# Side-chain replacements in a nanobody against RsfS

The starting design was a 121-residue nanobody (VHH) modelled against the ribosomal silencing factor RsfS from Gammaproteobacteria. Structures and outcomes alike were computed, not measured, with each effect judged by comparing predicted interfaces. Numbering is sequential along each chain and follows no antibody scheme.

Target sequence: MKKDSGKLKKLIIKILDDLKIEEIVALDVKPLTSITDFMIIGTGRSSRHIQSAAEKLIDEARKQGYRHLTLESDKGLGWTLVDFNDAIVHLMLPEARQLYALEKLWGTEKK

Starting design: QVQLVESGGGLVQAGGSLRLSCAASGYTSDIYHMGWFRQAPGKEREGVAAMNVQDDKTLYADSVKGRFTISRDKGKNTVYLQMDSLKPEDTATYYCAASLYPLARGSLAHWGQGTQVTVSS

Predicted structure:
């Protein structure tokens, strides 16, 4: 399971799309850090939506043989994170996504 | 190591104001985000305000919008939470938190010891 993080990334993106998570971005962070292979960022419509989507993502991924390490969330500021080791999934409300700006930190600011 | 020290808590009547401070020391050059979180007895900890230290953008929980203001001293790695129009529901231990890696594991990397805010009616 661990050797094919590209397969995990594709599975997560499909599940999130089915759950109506919007503006899904997957960043290949292997050249930048050893923490994980991919950062996957998506936008939800409400705190309930992002929490429900994270729980369903965990369940669907488990059915395909992918276990999560942690689920963490903050209802006040509107973010939820699921750590699958080889991918880390961030589900955020629009304002939280703009504040944390993970795409700028992990994305194409460098070549 | 980063250390965070909160100060400024206390007892205040409803409608009053307090200003919390959070001083960061140690290896602070890698801090990307700072925020204020609170936890009341028997409740989950919740974020109330956050700041991106790269561009000073701010984010507030709906429950504190218009009443609380996060700010910082440029160059001192100190953030503040100005709390106005306080309500008994704001009673909690308030924690400052900083992230050296932007939510890489979802856990906030460093937390202060907390400062108590008690709002009496």
């Amino acid at each position: 399971m661990k050797k094919d993080s590209g397969k995990l990334k594709k599975l997560i993106i499909k599940i999130l799309d089915d759950l109506k998570i919007e503006e899904i971005v997957a960043l290949d962070v292997k050249p930048l850090t050893s923490i994980t292979d991919f950062m996957i960022i998506g936008t939800g419509r409400s705190s309930r939506h992002i929490q429900s989507a994270a729980e369903k993502l965990i369940d669907e991924a488990r059915k395909q043989g992918y276990r999560h390490l942690t689920l963490e969330s903050d209802k006040g500021l509107g973010w939820t994170l699921v750590d699958f080791n080889d991918a880390i999934v961030h589900l955020m409300l629009p304002e939280a996504r703009q504040l944390y700006a993970l795409e700028k930190l992990w994305g194409t600011e460098k070549k | 190591q980063v250390q965070l020290v909160e100060s400024g808590g206390g007892l205040v009547q409803a409608g009053g104001s307090l200003r919390l401070s959070c001083a960061a020391s140690g290896y602070t050059s890698d801090i990307y985000h700072m925020g204020w979180f609170r936890q009341a007895p028997g409740k989950e900890r919740e974020g109330v305000a956050a700041m991106n230290v790269q561009d000073d953008k701010t984010l507030y929980a709906d429950s504190v919008k218009g009443r609380f203001t996060i700010s910082r001293d440029k160059g001192k790695n100190t953030v503040y939470l100005q709390m106005d129009s306080l309500k008994p529901e704001d009673t909690a231990t308030y924690y400052c938190a900083a992230s050296l890696y932007p939510l890489a594991r979802g856990s906030l990397a460093h937390w202060g010891q907390g400062t108590q805010v008690t709002v009496s009616s």

The nanobody sat across the target's strands and neighbouring helices. In CDR1, Y32 lay against target L105, and H33 hydrogen-bonded to the backbone of target Y100. In CDR2, N52 bonded to the backbone of target L99, while L59 nestled among target L77, E95, A96 and L99. Framework residues F37, G47 and A61 met the target's D74–L77 loop. In CDR3, P102 and L103 rested on target W106 and Y100 respectively, R105 formed a salt bridge with target D83, and S107 bonded through its backbone to target E72.

## Design 1: L103Y and L108Y

Carrying L103Y and L108Y in CDR3, the binder was predicted to bind better than the starting design. Position 103 left target Y100 and only grazed target I35, while framework F37 lost target L77. Position 108, previously without a steady partner, now lay against target Y100 and hydrogen-bonded to it. A ring bearing a hydroxyl suits both roles, making Y108 the likelier contributor, though neither replacement was tried alone. This design became the current lead.

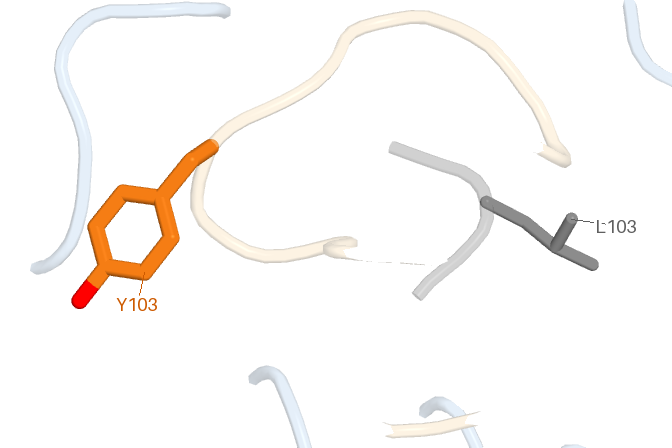
L103Y with the old binder laid onto the new pose, old side chain gray and new orange; target residues, blue in the close-ups, are too distant to be drawn here. In every panel, a dashed line is a polar contact in that particular model; the text follows the consensus of the predictions, so the two can differ.

## Design 2: N52F and Y101R

For binding to the target, N52F in CDR2 with Y101R in CDR3 was predicted to be severely detrimental. N52 had bonded to the backbone of target L99, and Y101 had lain among target W79, L102, L105 and W106. Phenylalanine cannot make that bond, and arginine would bring charge into a hydrophobic patch. Either may have mattered, but the variant could not be placed reliably. The lead stood.

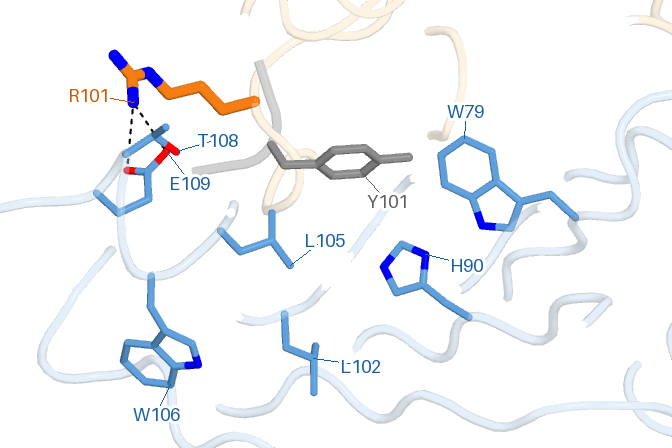
Y101R with target W79, H90, L102, L105 and W106.

## Design 3: T58V and P102F

According to the structural model, T58V in CDR2 with P102F in CDR3 left binding essentially unaffected. Position 58 skimmed target L99 with either side chain. F102 gave up proline's contact with target W106 and only brushed target L32, I35 and K110, while binder F37 recovered target L77. The added ring apparently found no snug site, and neither replacement was kept.

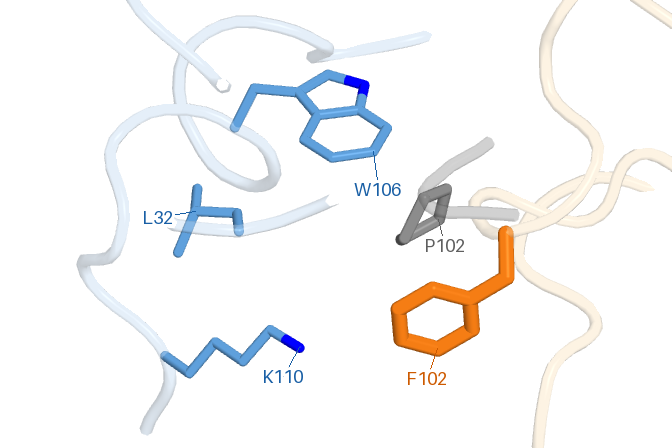
P102F with target L32, W106 and K110.

## Design 4: G106R

The G106R variant gained predicted affinity. This CDR3 glycine had scarcely reached target E72 and L81, whereas arginine lay against E72, plausibly favored by its length and opposite charge. Nearby, binder P102 picked up target L105 as Y101 lost it, and binder Y103 gained target V29 and L32. This became the current lead.

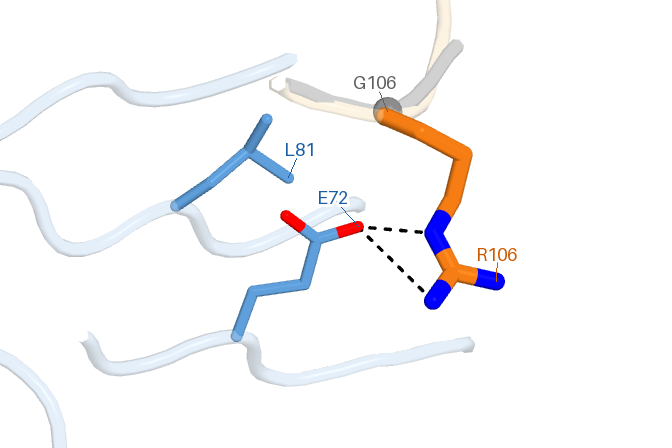
G106R with target E72 and L81.

## Design 5: L59K and Y108A

The model estimated that L59K with Y108A sharply diminished binding. It found no dependable placement for the variant. Lysine put a charge where leucine had met the largely nonpolar patch around target L77, A96 and L99. Alanine removed the ring that had touched target W79 and Y100, along with its hydrogen bond to Y100. Either could explain the loss, and both were discarded.

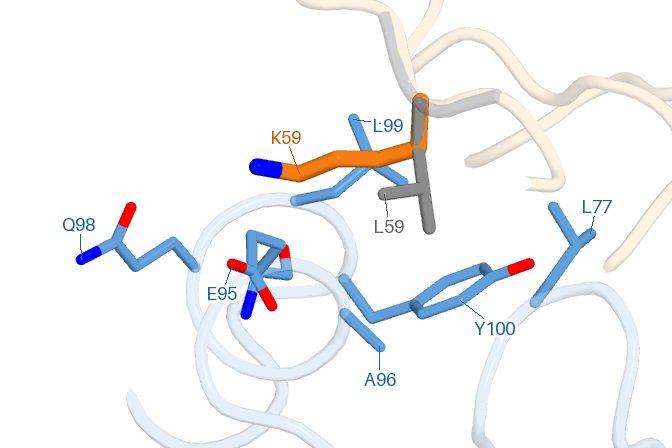
L59K laid onto the earlier design's pose, with target L77, E95, A96, Q98, L99 and Y100.

## Design 6: A104S

With A104S in CDR3, the binder performed like the current lead in prediction. Alanine had grazed target M39 and I88, and serine grazed target I35, with no bond for its hydroxyl. The contacts recently gained by binder P102 and Y103 disappeared, suggesting that they counted for little. Alanine stayed.

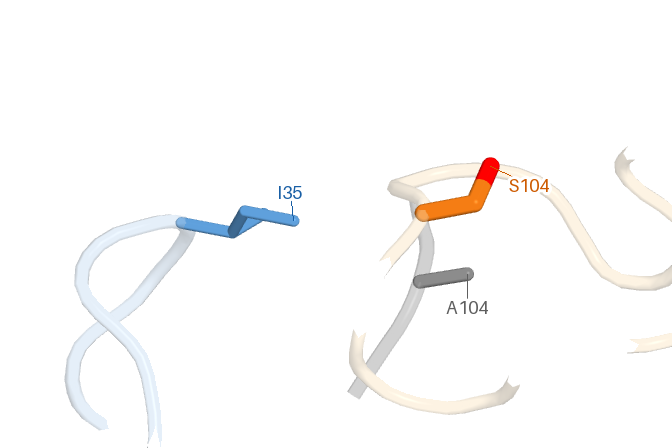
A104S with target I35.

## Design 7: S107L and A109D

Carrying S107L and A109D in CDR3, the binder was expected to bind better than the current lead. Serine had hydrogen-bonded to target E72 and touched target W79. Leucine gave up the bonds but reached into a hydrophobic cluster of target W79, M92, Y100 and L102. Binder F37 gained target W79 and Y101 gained target L105 and W106, while P102 and Y103 lost contacts.

Position 109 had no steady partner before or after, so burial of L107 seemed the likelier cause, though it was not isolated. Both replacements passed into the new lead.

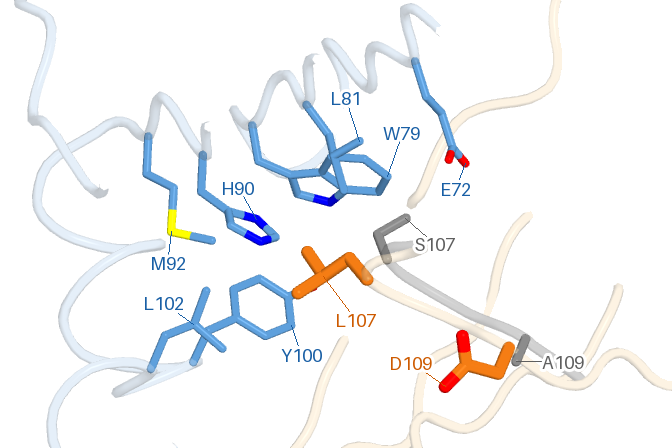
S107L and A109D with target E72, W79, L81, H90, M92, Y100 and L102.

## Design 8: R106K and Y108F

R106K with Y108F was computed to be detrimental to binding. Lysine preserved the salt bridge that R106 now made with target E72. Phenylalanine stayed against target Y100 but lost the hydrogen bond and the contact with target W79. Binder F37 also left W79, while P102 gained target W106. The missing hydroxyl was a plausible cause, although a cost from lysine could not be excluded. The lead was retained.

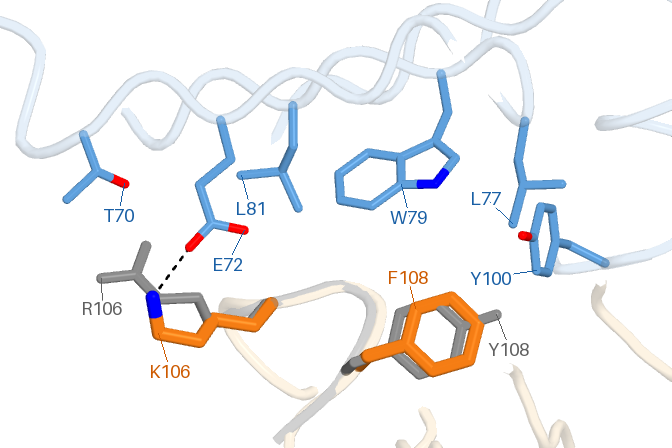
Y108F and R106K with target T70, E72, L77, W79, L81 and Y100.

## Design 9: N52S and Y108D

According to the model, N52S with Y108D greatly decreased binding. The shorter serine lost the bond to the backbone of target L99. Aspartate still touched target W79 but abandoned target Y100 and brought its negative charge close to target E72. Lost bonds and repulsion probably combined, and neither replacement went forward.

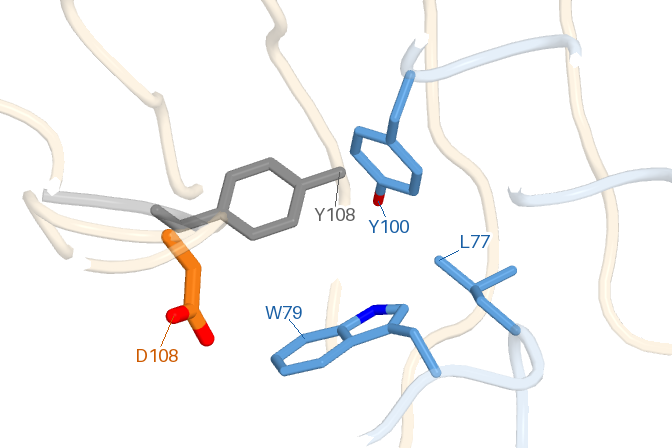
Y108D with target L77, W79 and Y100.

## Design 10: L59I

The L59I variant kept about the same predicted affinity. Isoleucine met the same target residues, L77, E95, A96 and L99, suggesting that the patch accepted either branched hydrophobic shape. Small shifts elsewhere, including a new salt bridge from binder K65 to target E95, brought no net benefit. Leucine remained.

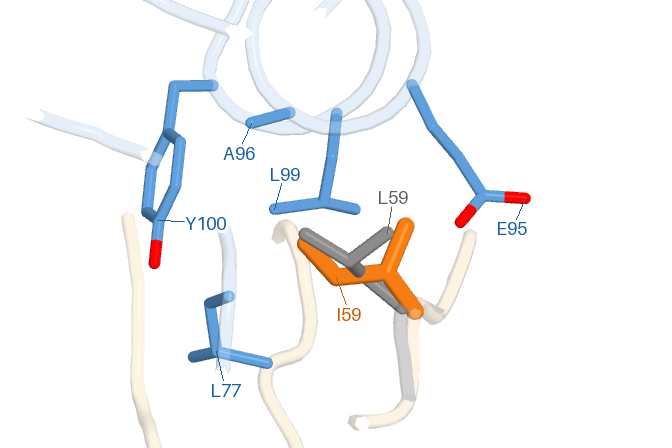
L59I with target L77, E95, A96, L99 and Y100.

## Design 11: Y101W and R106Y

The model estimated that Y101W with R106Y greatly weakened binding. The binder shifted on the target. Tryptophan left target L105 and W106 and only skimmed target Y100, while tyrosine at 106 lost the salt bridge to target E72 and found no substitute. Extra bulk, lost charge or both may have displaced the loop. The lead was unchanged.

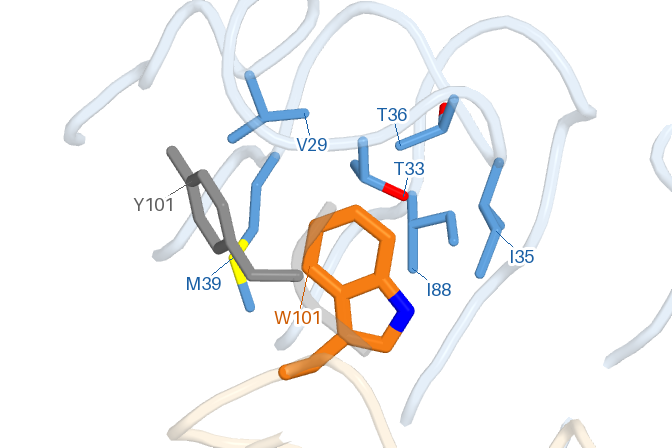
Y101W with the old binder laid onto the new pose, beside target V29, T33, I35, T36, M39 and I88.

## Design 12: Y101N

With Y101N, the modelled binder performed on a par with the current lead. Asparagine surrendered target L105 and W106, but neighbouring binder P102 took up L105 and made a backbone hydrogen bond to W106, perhaps compensating. The tyrosine therefore looked dispensable, which suggested that its absence alone did not explain designs 2 and 11. Y101N was not adopted.

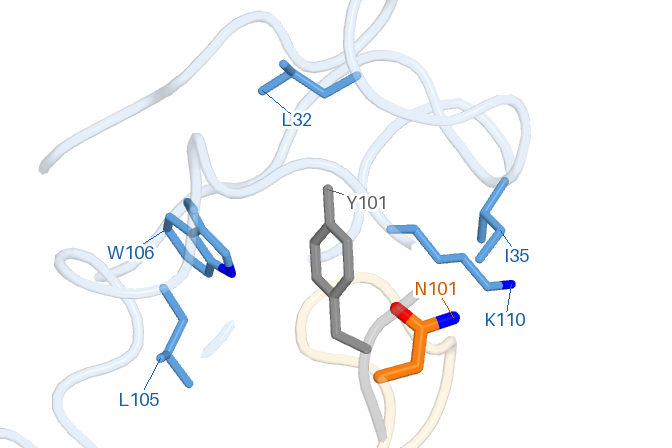
Y101N with target L32, I35, L105, W106 and K110.

## Design 13: Y103R and A104G

Carrying Y103R and A104G, the binder was predicted to bind much like the current lead. Where tyrosine had grazed target I35, arginine lay against target M39 and W106 and hydrogen-bonded to target H90. Glycine lost alanine's contact with target W106. Gains and losses may have cancelled, and the lead stayed in place.

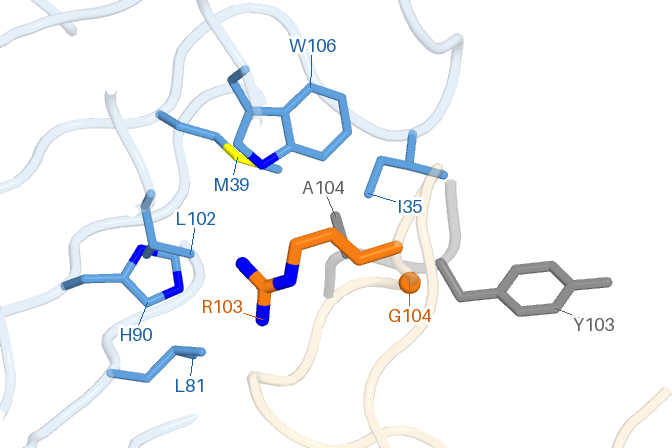
Y103R and A104G with target I35, M39, L81, H90, L102 and W106.

## Design 14: Y32L

For predicted binding, Y32L in CDR1 was neutral. Leucine rested on target L105 as tyrosine had, so this contact apparently needed neither ring nor hydroxyl. Several CDR3 contacts rearranged without net effect, and the replacement was not kept.

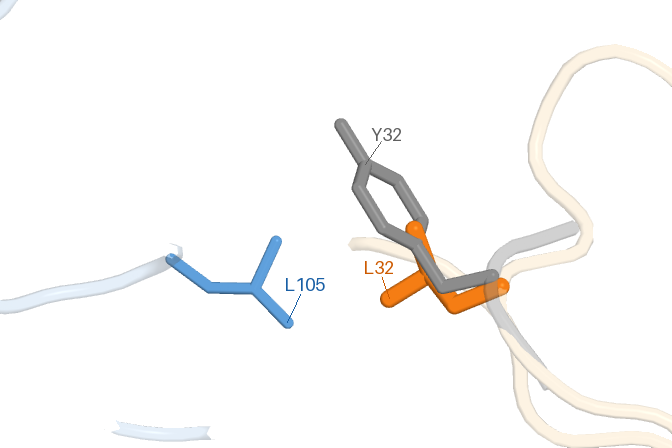
Binder Y32L with target L105.

## Design 15: L59I and R105E

According to the structural model, L59I with R105E decreased binding drastically. Binder R105 had formed a salt bridge with target D83, bonded to target N85 and the backbone of target I35, and touched target I88. Glutamate held none of these, the pose shifted, and position 59 also lost its partners. Since L59I alone had been neutral, the charge reversal was the probable cause: glutamate cannot donate those bonds and would repel D83. The pair was dropped.

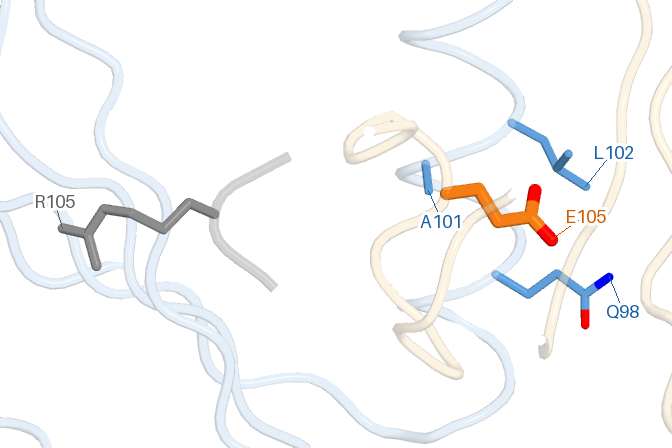
R105E with the old binder laid onto the new pose, beside target Q98, A101 and L102.

## Design 16: Y32I

The Y32I variant held its computed affinity. Like tyrosine and leucine, isoleucine lay against target L105, again suggesting that any of several nonpolar shapes would serve. The lead kept its tyrosine.

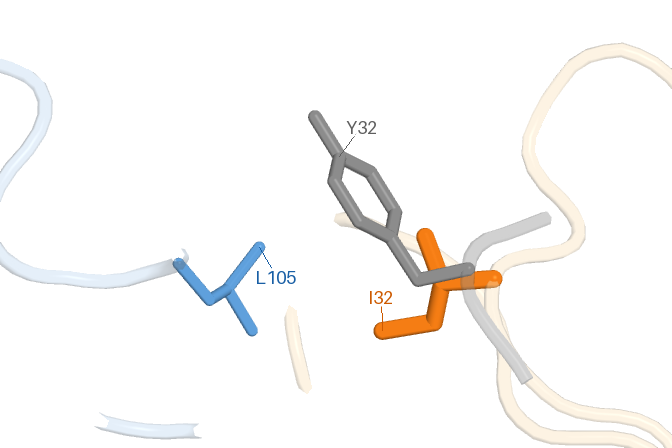
Binder Y32I with target L105.

## Design 17: Y103F and Y108E

The model estimated that Y103F with Y108E diminished binding severely. Position 103 remained peripheral, brushing target I35 and W106. Glutamate at 108 lost the hydrogen bond and kept only glancing contact with target W79 and Y100. Because position 103 had tolerated arginine in design 13, Y108E was the stronger suspect. Neither was carried forward.

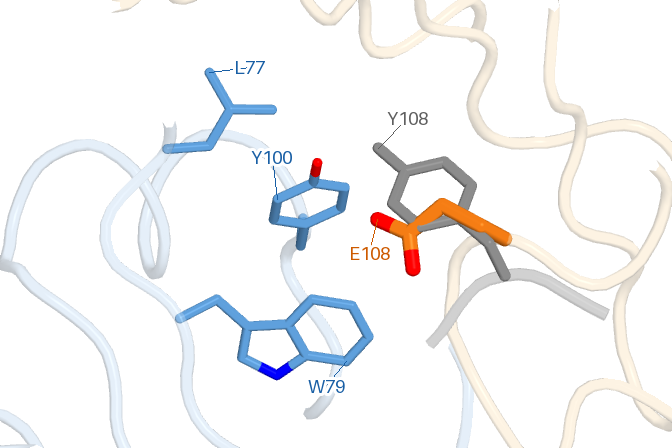
Y108E with target L77, W79 and Y100.

## The final design and what this target favors

The best overall was design 7, carrying L103Y, G106R, S107L, L108Y and A109D. It was predicted to bind far better than the starting design, with a confidently modelled interface.

Final design: QVQLVESGGGLVQAGGSLRLSCAASGYTSDIYHMGWFRQAPGKEREGVAAMNVQDDKTLYADSVKGRFTISRDKGKNTVYLQMDSLKPEDTATYYCAASLYPYARRLYDHWGQGTQVTVSS

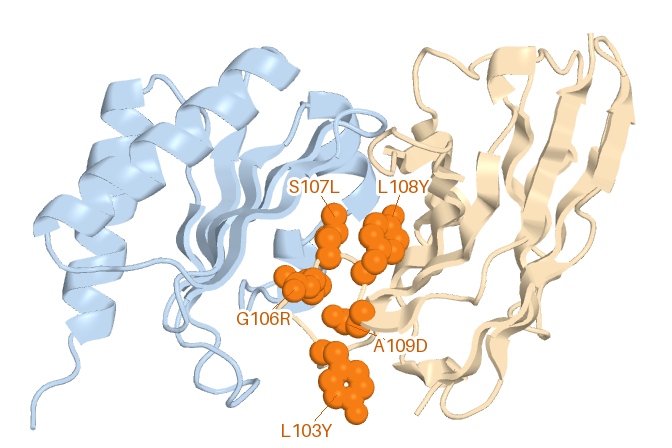
The final complex, target pale blue and binder pale orange, with side chains that differ from the start as orange spheres.

The predictions favor a CDR3 in which positions 105 to 108 carry the interface. They point to arginines at 105 and 106, facing target D83 and E72, and leucine at 107, filling the cluster of target W79, M92, Y100 and L102. At 108 they favor tyrosine, which lay against target W79 and bonded to target Y100. Every design that replaced it fared worse, though each also carried a second replacement.

Outside CDR3, they favor keeping binder N52 for its bond to the backbone of target L99, again on paired evidence. Leucine or isoleucine suited position 59, and either of those or tyrosine suited position 32. Binder H33 and the framework contacts were never varied. Positions 58 and 101 to 104 tolerated some replacements without predicted gain.

The predictions argue against acidic side chains at binder positions 105 and 108, and against giving up the positive charge at 106. Lysine at 59 and arginine or tryptophan at 101 also warrant caution, since each appeared only in a pair predicted to bind far worse.